# Editing a minibinder against a NifU N-terminal domain protein

The surface this binder covers consists of an exposed beta strand, the helix beside it and a tail rich in glycine and charged residues. It belongs to a NIF system FeS cluster assembly NifU N-terminal domain-containing protein from Bacteria candidate phyla. All structures and outcomes here were predicted by computation, and none was measured.

Target sequence: MMDIYREEILDHARNPRNRGKVADPTFEFHASNPLCGDTLDLQIKMQGKPPKVSEIAFQANACTVSVAAASMLTEKVKGMTEKELAELDEKDVISWFGGSLTTSRTECALLPLKALRDALKGGEEK

Starting binder, 64 residues: QEYIYLRDGREVTARFDGNVLTQTVGSFRVEARPNADTGPVGRRRLRRLRRRIRRAARRYAAAQ

Co-folded model of the target and the binder:
């Protein structure tokens, strides 16, 4: 039987969703891991009351895992509030890959989450 | 201006340079910048974020 997670990962790697740019973004993010040379640029637009992610786009110079993760993450966070974004867990992102990531691949998978959540989270309010 | 605070059990170094926030956690480096074309909206969000980071840094320093 074909592994459904494998097909979804490959589809996102080969056909990345939200690759590009956002007009008039609220924030622009750049994330890098100097140890492996991966880079990611991410743009979001936050609109509404409370503010929600209305548009999101990324560009990446990164491994296949990072691109797939960025594609999956940018699809999932549309419509999320800052509170919902802060509640995103690294384990959730890792679970998208079915728990099969090596340590180095895990770092690739987490790059987009760190770019988005960490920059918006800042310090804890609670 | 540079702050050190705790996030998810890890030490984060945050540096503000004009309108750019840079954060370092382990080997990862992330930068956030409000879009200049969105003007006051981006700057207000950056000010709120700086306030939250400064508050978190004070709590972390007090716990040391």
């Amino acid at each position: 039987m074909m592994d459904i997670y494998r097909e979804e990962i490959l589809d996102h790697a080969r056909n990345p969703r939200n690759r590009g740019k956002v007009a008039d973004p609220t924030f622009e993010f750049h994330a890098s891991n100097p140890l492996c040379g991966d880079t990611l640029d991410l743009q979001i637009k936050m609109q509404g009351k409370p503010p929600k992610v209305s548009e999101i786009a990324f560009q990446a110079n990164a491994c296949t895992v990072s691109v797939a993760a960025a594609s999956m993450l940018t699809e999932k966070v549309k419509g999320m509030t800052e509170k919902e974004l802060a509640e995103l867990d690294e384990k959730d992102v890792i679970s998208w890959f079915g728990g099969s990531l090596t340590t180095s691949r895990t770092e690739c998978a987490l790059l987009p989450l760190k770019a988005l959540r960490d920059a918006l989270k800042g310090g804890e309010e609670k | 201006q540079e702050y050190i605070y705790l996030r998810d059990g890890r030490e984060v170094t945050a540096r503000f340079d004009g309108n750019v926030l840079t954060q370092t956690v382990g080997s990862f480096r992330v930068e956030a910048r409000p879009n200049a074309d969105t003007g006051p909206v981006g700057r207000r969000r950056l000010r709120r974020l700086r306030r939250r980071i400064r508050r978190a840094a004070r709590r972390y320093a007090a716990a040391q």

In the starting model, the binder's fourth strand and the following loop paired with the target strand through backbone hydrogen bonds to T26, E28, H30 and S32. The binder's first strand and helix met the target's tail. Each candidate carried a single edit to the baseline, the best design up to that point.

## A to N at position 56

A56, in the binder's helix, only grazed G123 and E124 in the target's tail. With asparagine there, the predicted interaction was essentially undisturbed, and the baseline stayed. N56 hydrogen-bonded to the backbone of target G122, but an exposed bond like this may offer little over a bond to water.

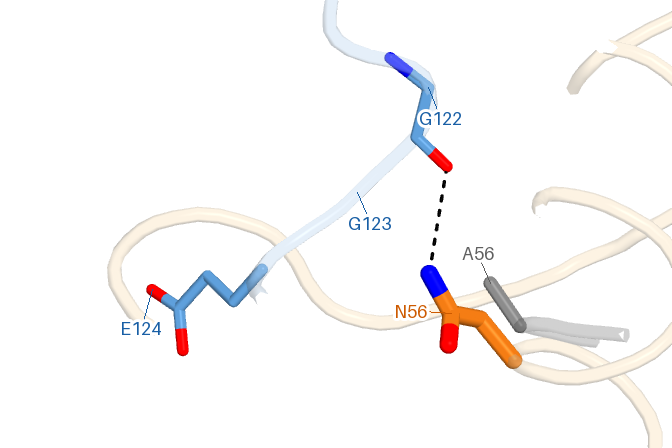
A to N at position 56, with the old side chain in gray, the new one in orange and target G122, G123 and E124 in blue. Throughout, dashed lines are the polar contacts of just the one model drawn; the discussion ignores those that don't recur across predictions.

## A to P at position 56

The same lightly engaged alanine next became proline. This candidate's affinity was estimated to be lower than the baseline's, and it was dropped. It could not be placed reliably on the target. Proline lacks the amide hydrogen that a helix uses for bonding, so the likely cause was a distorted binder helix.

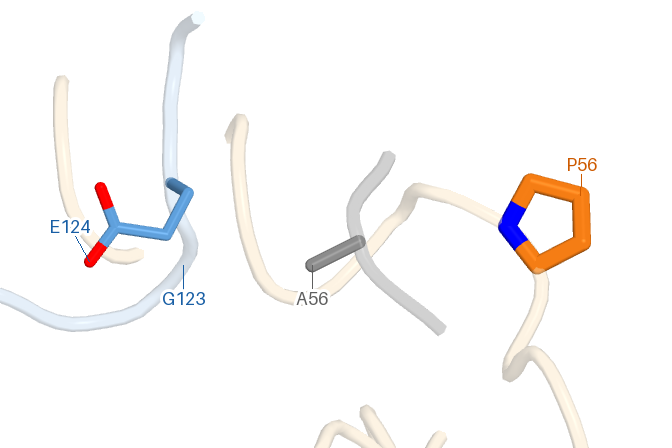
A to P at position 56, laid onto the earlier design's pose, with target G123 and E124.

## A to G at position 32

A32, in the binder's fourth strand, rested against target F29 and A119. For the glycine candidate, computed binding showed a loss relative to the baseline, so alanine stayed. No dependable bound arrangement emerged. Removing the methyl group probably left a gap at the interface and made the pairing strand more flexible.

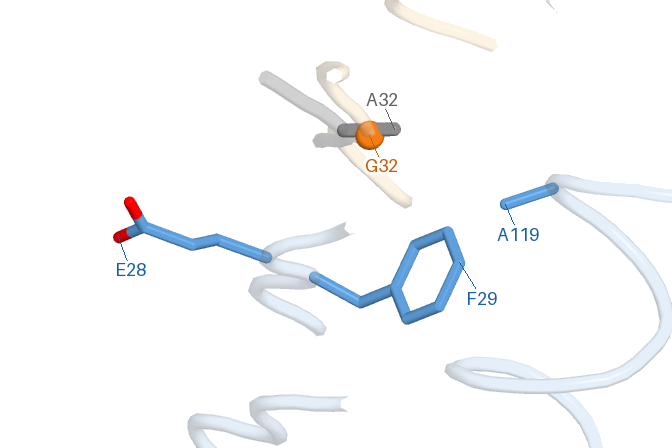
A to G at position 32, with target E28, F29 and A119.

## S to G at position 27

Binder S27, in the loop before the fourth strand, hydrogen-bonded to target N33 and leaned on L35. The edit to glycine left the modelled interaction about as strong, and it was not kept. G27 only brushed target P34, which suggests that the serine's contacts contributed little.

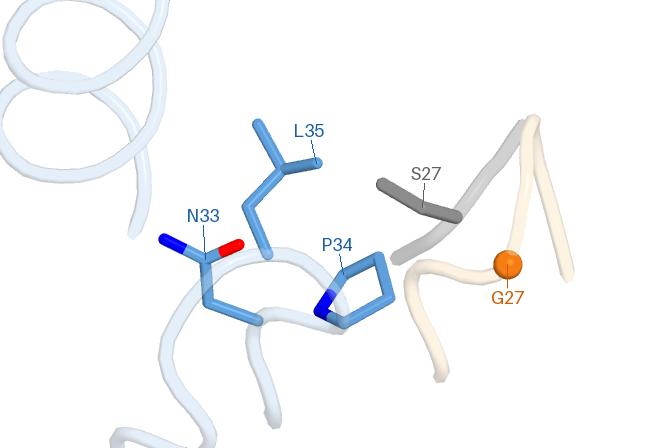
S to G at position 27, with target N33, P34 and L35.

## L to V at position 46

L46, in the binder's helix, made only glancing contact with target F27. The valine candidate's affinity was estimated to be higher, and it became the baseline. V46 had no lasting contact with the target, so the contacts do not explain the gain.

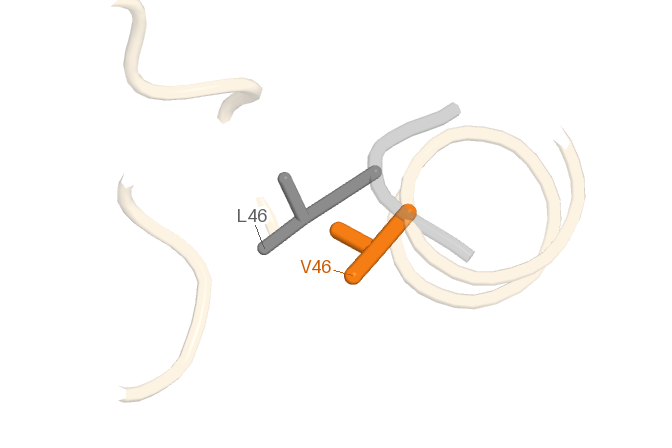
L to V at position 46, with no target residue near enough to be drawn.

## R to K at position 7

R7, in the binder's first strand, formed a salt bridge with target D118, lay against K121 and hydrogen-bonded to the backbones of D118 and G122. Predicted binding for the lysine candidate fell below the baseline, and arginine stayed.

K7 turned to target E125 and the backbone of K126, with its charge close to K121. It may have suffered from keeping a positive charge beside that lysine without the bridge to D118 to offset it.

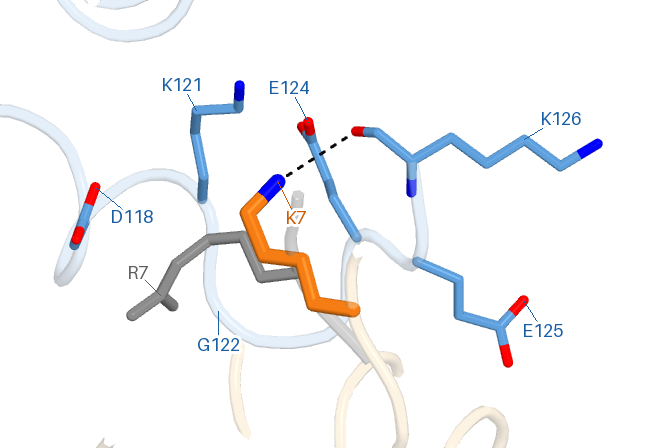
R to K at position 7, with target D118, K121, E125 and K126 among the residues drawn.

## G to D at position 39

G39, in the loop leading to the binder's helix, had no consistent partner on the target. Due to the edit to aspartate, the predicted interaction was greatly reinforced, and this candidate became the baseline.

D39 sat against target T26, hydrogen-bonded to it and formed a salt bridge with K45. Nearby, binder V41 settled onto target T26 and M46. The short acidic side chain probably anchored the loop and brought the start of the helix into the interface.

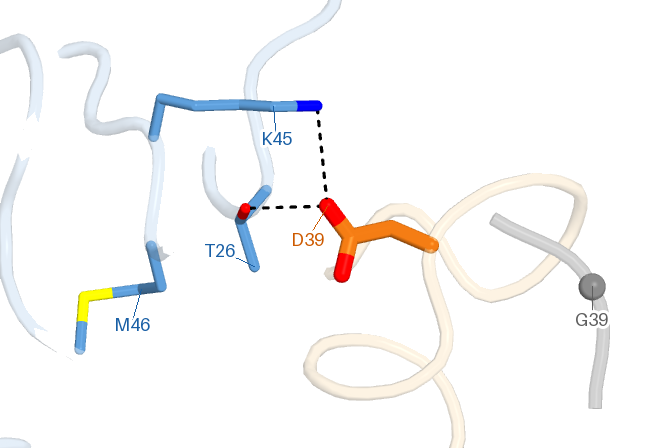
G to D at position 39, with the old binder laid onto the new pose beside target T26, K45 and M46.

## R to E at position 45

R45, in the binder's helix, touched target F27 and L120 and formed a salt bridge with E82. The glutamate candidate's affinity was estimated to be close to that of the baseline, which stood. E45 lay against target F27 and E82 despite sharing the latter's charge, so the salt bridge was apparently dispensable.

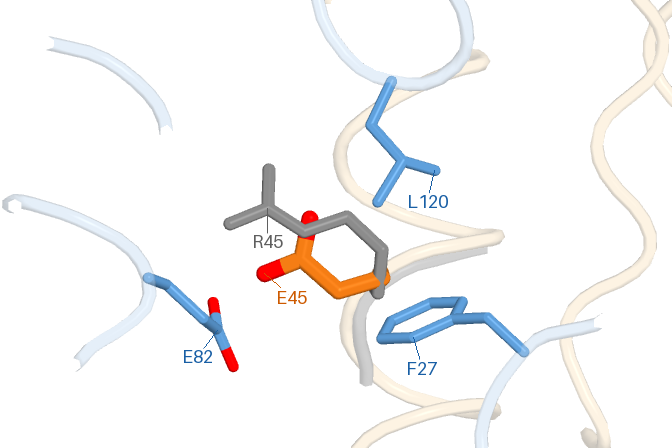
R to E at position 45, with target F27, E82 and L120.

## I to R at position 53

Farther along the binder's helix, I53 rested on target G122. For the arginine candidate, computed binding was on a par with the baseline, and isoleucine stayed. R53 hydrogen-bonded to the backbones of target D118, A119 and K121, while binder Y5 and R7 lost contacts with target G122. The gains and losses may have cancelled.

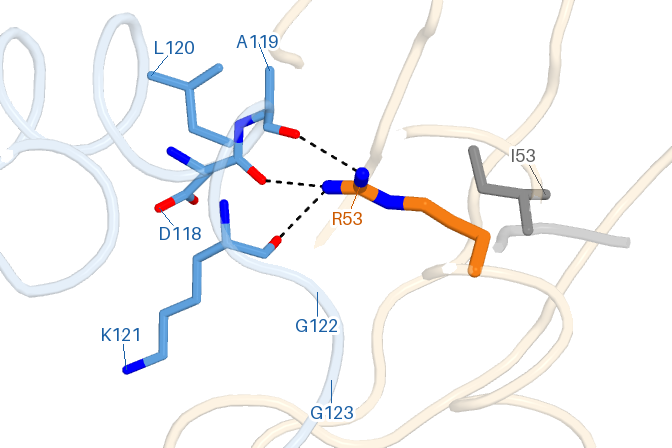
I to R at position 53, with the target stretch from D118 to G123.

## D to E at position 39

Binder D39, which held target T26 and K45, was lengthened to glutamate. The edit undermined the predicted interaction and was discarded. E39 kept the salt bridge to K45 and still touched T26, but the hydrogen bond to T26 disappeared, and binder V41 left target M46. Charge alone seems insufficient here, with aspartate's shorter reach giving the better fit.

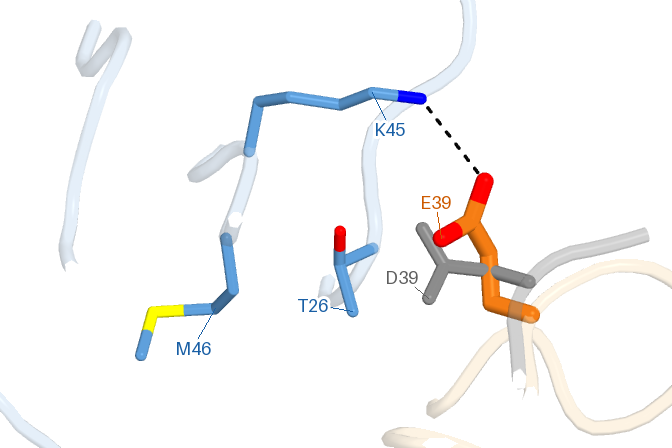
D to E at position 39, with target T26, K45 and M46.

## Y to T at position 5

Y5, in the binder's first strand, lay across target G122 and G123. The threonine candidate's affinity was estimated to be lower than the baseline's, so tyrosine stayed. T5 made no sustained target contact, and binder R7 lost its hydrogen bond to target G122. Glycines leave their backbone open to a flat ring, and threonine was probably too small to cover it.

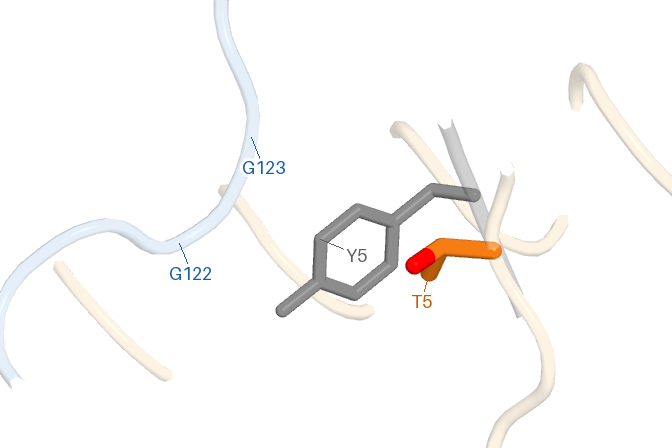
Y to T at position 5, with target G122 and G123.

## N to W at position 35

N35, just past the binder's fourth strand, hydrogen-bonded to the backbone of target P25 and nestled against T26, pairing with its backbone. Predicted binding for the tryptophan candidate showed a large loss, and the baseline stood.

W35 kept the backbone pairing and touched target D24, P25 and E28, but the bond to P25 was gone. Binder D39 also lost its salt bridge to target K45, and binder V41 its contact with target M46. The bulky ring likely dislodged the neighbouring loop anchor.

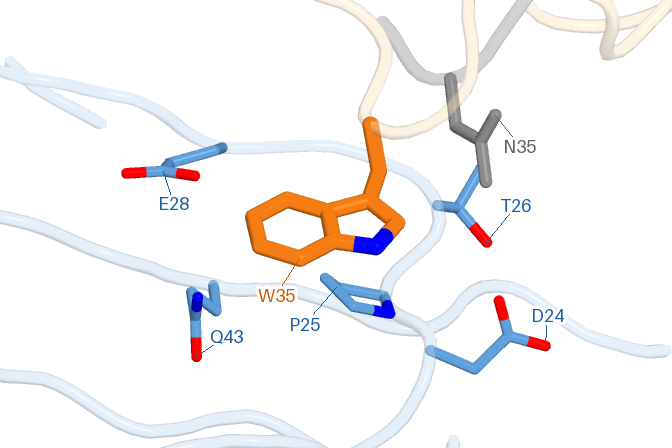
N to W at position 35, with target D24, P25, T26, E28 and Q43.

## R to S at position 59

R59, late in the binder's helix, met target E125 in a salt bridge. The edit to serine left the predicted interaction largely undisturbed and was not carried forward. S59 had no regular target contact. An exposed charge pair so near the end of the target chain was probably worth little.

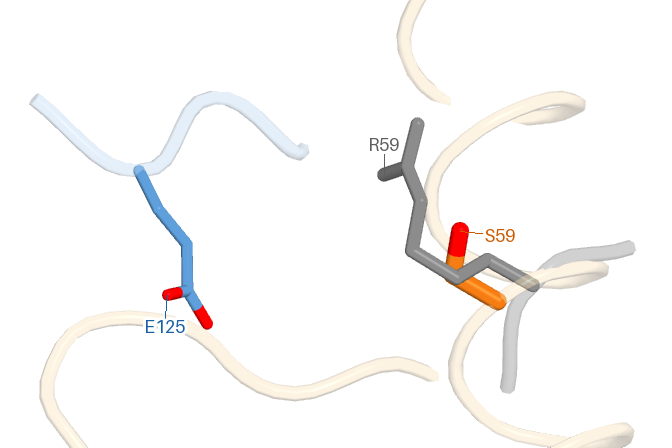
R to S at position 59, with target E125.

## P to Y at position 34

P34, at the end of the binder's fourth strand, sat against target F27. The tyrosine candidate's affinity was estimated to be higher than the baseline's, and it took over as the baseline.

Y34 kept the F27 contact and hydrogen-bonded to the backbone of target A119. Binder R7 regained its salt bridge with target D118, though some packing elsewhere was lost. Tyrosine plausibly suits this spot because its ring can meet the target strand while its hydroxyl reaches the target helix.

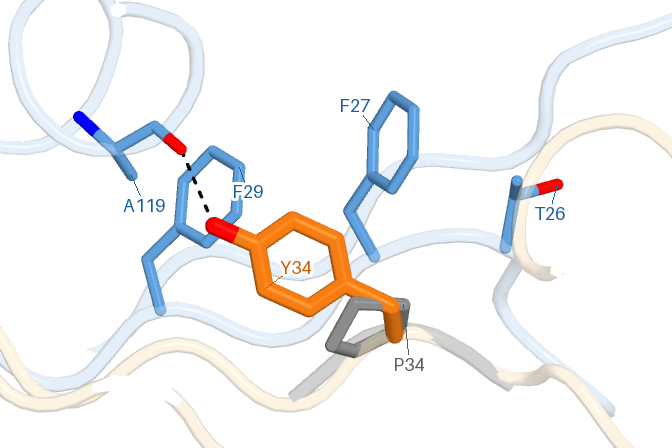
P to Y at position 34, with target T26, F27, F29 and A119.

## L to R at position 6

L6, in the binder's first strand, shared a backbone hydrogen bond with target E124. Computed binding for the arginine candidate came out level with the baseline, and leucine stayed. R6 merely skimmed target E125, while binder D8 gained a salt bridge with target K121. One modest tail contact may have replaced another.

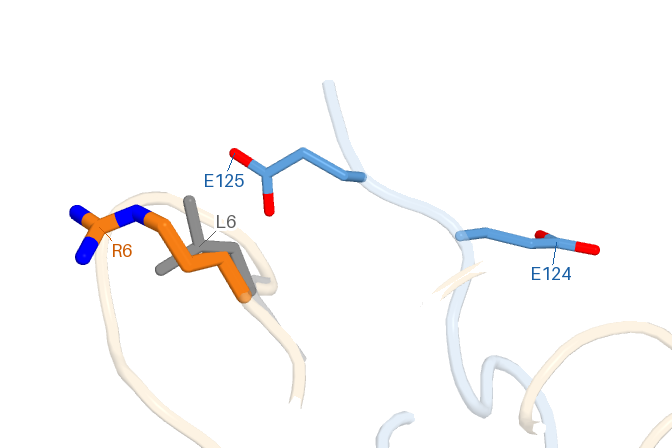
L to R at position 6, with target E124 and E125.

## R to Y at position 7

In this baseline, binder R7 bridged to target D118, lay against K121 and hydrogen-bonded to the backbones of K121 and G122. With tyrosine in its place, the predicted interaction was about as strong, and the baseline held.

Y7 lay along target E124, E125 and K126, and binder Y5, L49 and R52 gained tail contacts. Like lysine, tyrosine gave up D118, but it brought a broad ring and no charge to repel K121. That could explain the difference, although the two edits were made on different baselines.

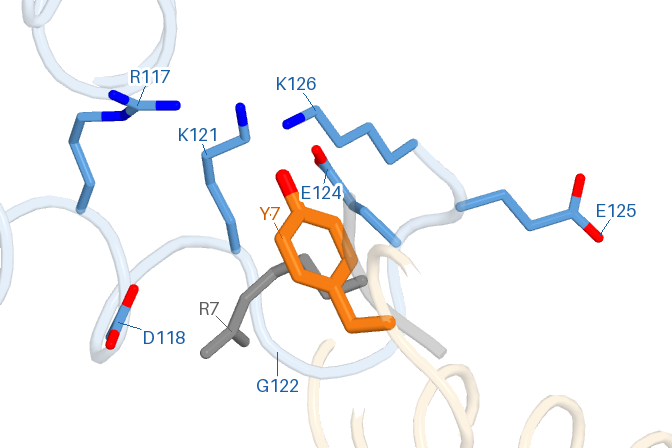
R to Y at position 7, with target D118, K121, E124, E125 and K126 among the residues drawn.

## T to R at position 38

T38, in the loop before the binder's helix, was in faint contact with target D24. The arginine candidate's affinity was estimated to be close to the baseline's, and it was not adopted. R38 formed a salt bridge with D24, perhaps too exposed to repay the cost of holding a long side chain still.

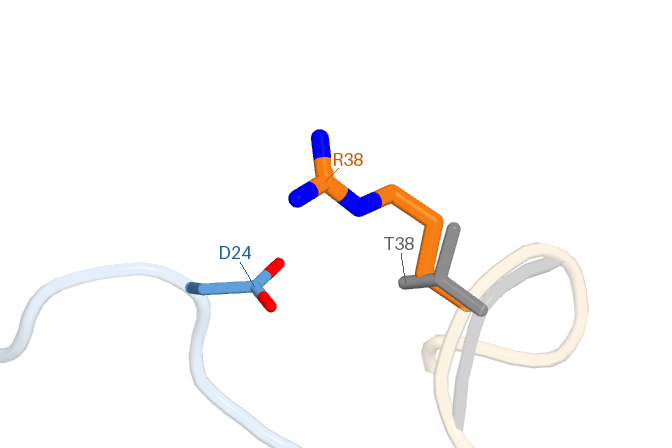
T to R at position 38, with target D24.

## The resulting design

The best design was the candidate with tyrosine at position 34. It carried L to V at position 46, G to D at position 39 and P to Y at position 34. Its predicted binding was far better than that of the start, and its interface was modelled with confidence.

Final binder: QEYIYLRDGREVTARFDGNVLTQTVGSFRVEARYNADTDPVGRRRVRRLRRRIRRAARRYAAAQ

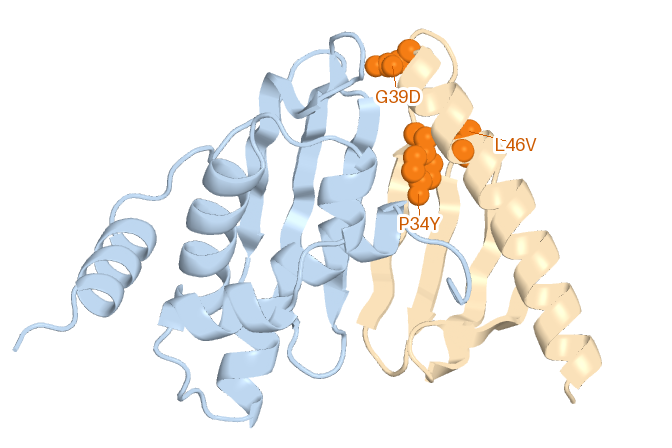
The whole final complex, with the target in pale blue, the binder in pale orange and the side chains that differ from the start as orange spheres.

## What this target wants from a binder

The predictions favor a binder strand paired with the target backbone from T26 to S32, with nonpolar side chains at binder positions 28, 30 and 32 covering the adjacent surface. Alanine was preferred to glycine at 32, and tyrosine to proline at 34. In the following loop, they favor compact polar residues: asparagine at 35, and aspartate at 39 to engage target T26 and K45. Valine was preferred at binder position 46 for reasons the contacts did not reveal.

Along the target's tail, the models favor an aromatic ring at binder position 5, and either arginine or tyrosine over lysine at 7. Adding or removing salt bridges at binder positions 38, 45 and 59 made little predicted difference. The predictions argue against proline at helix position 56, glycine at 32, a small side chain at 5, a longer acid at 39 and, most strongly, a bulky ring at 35.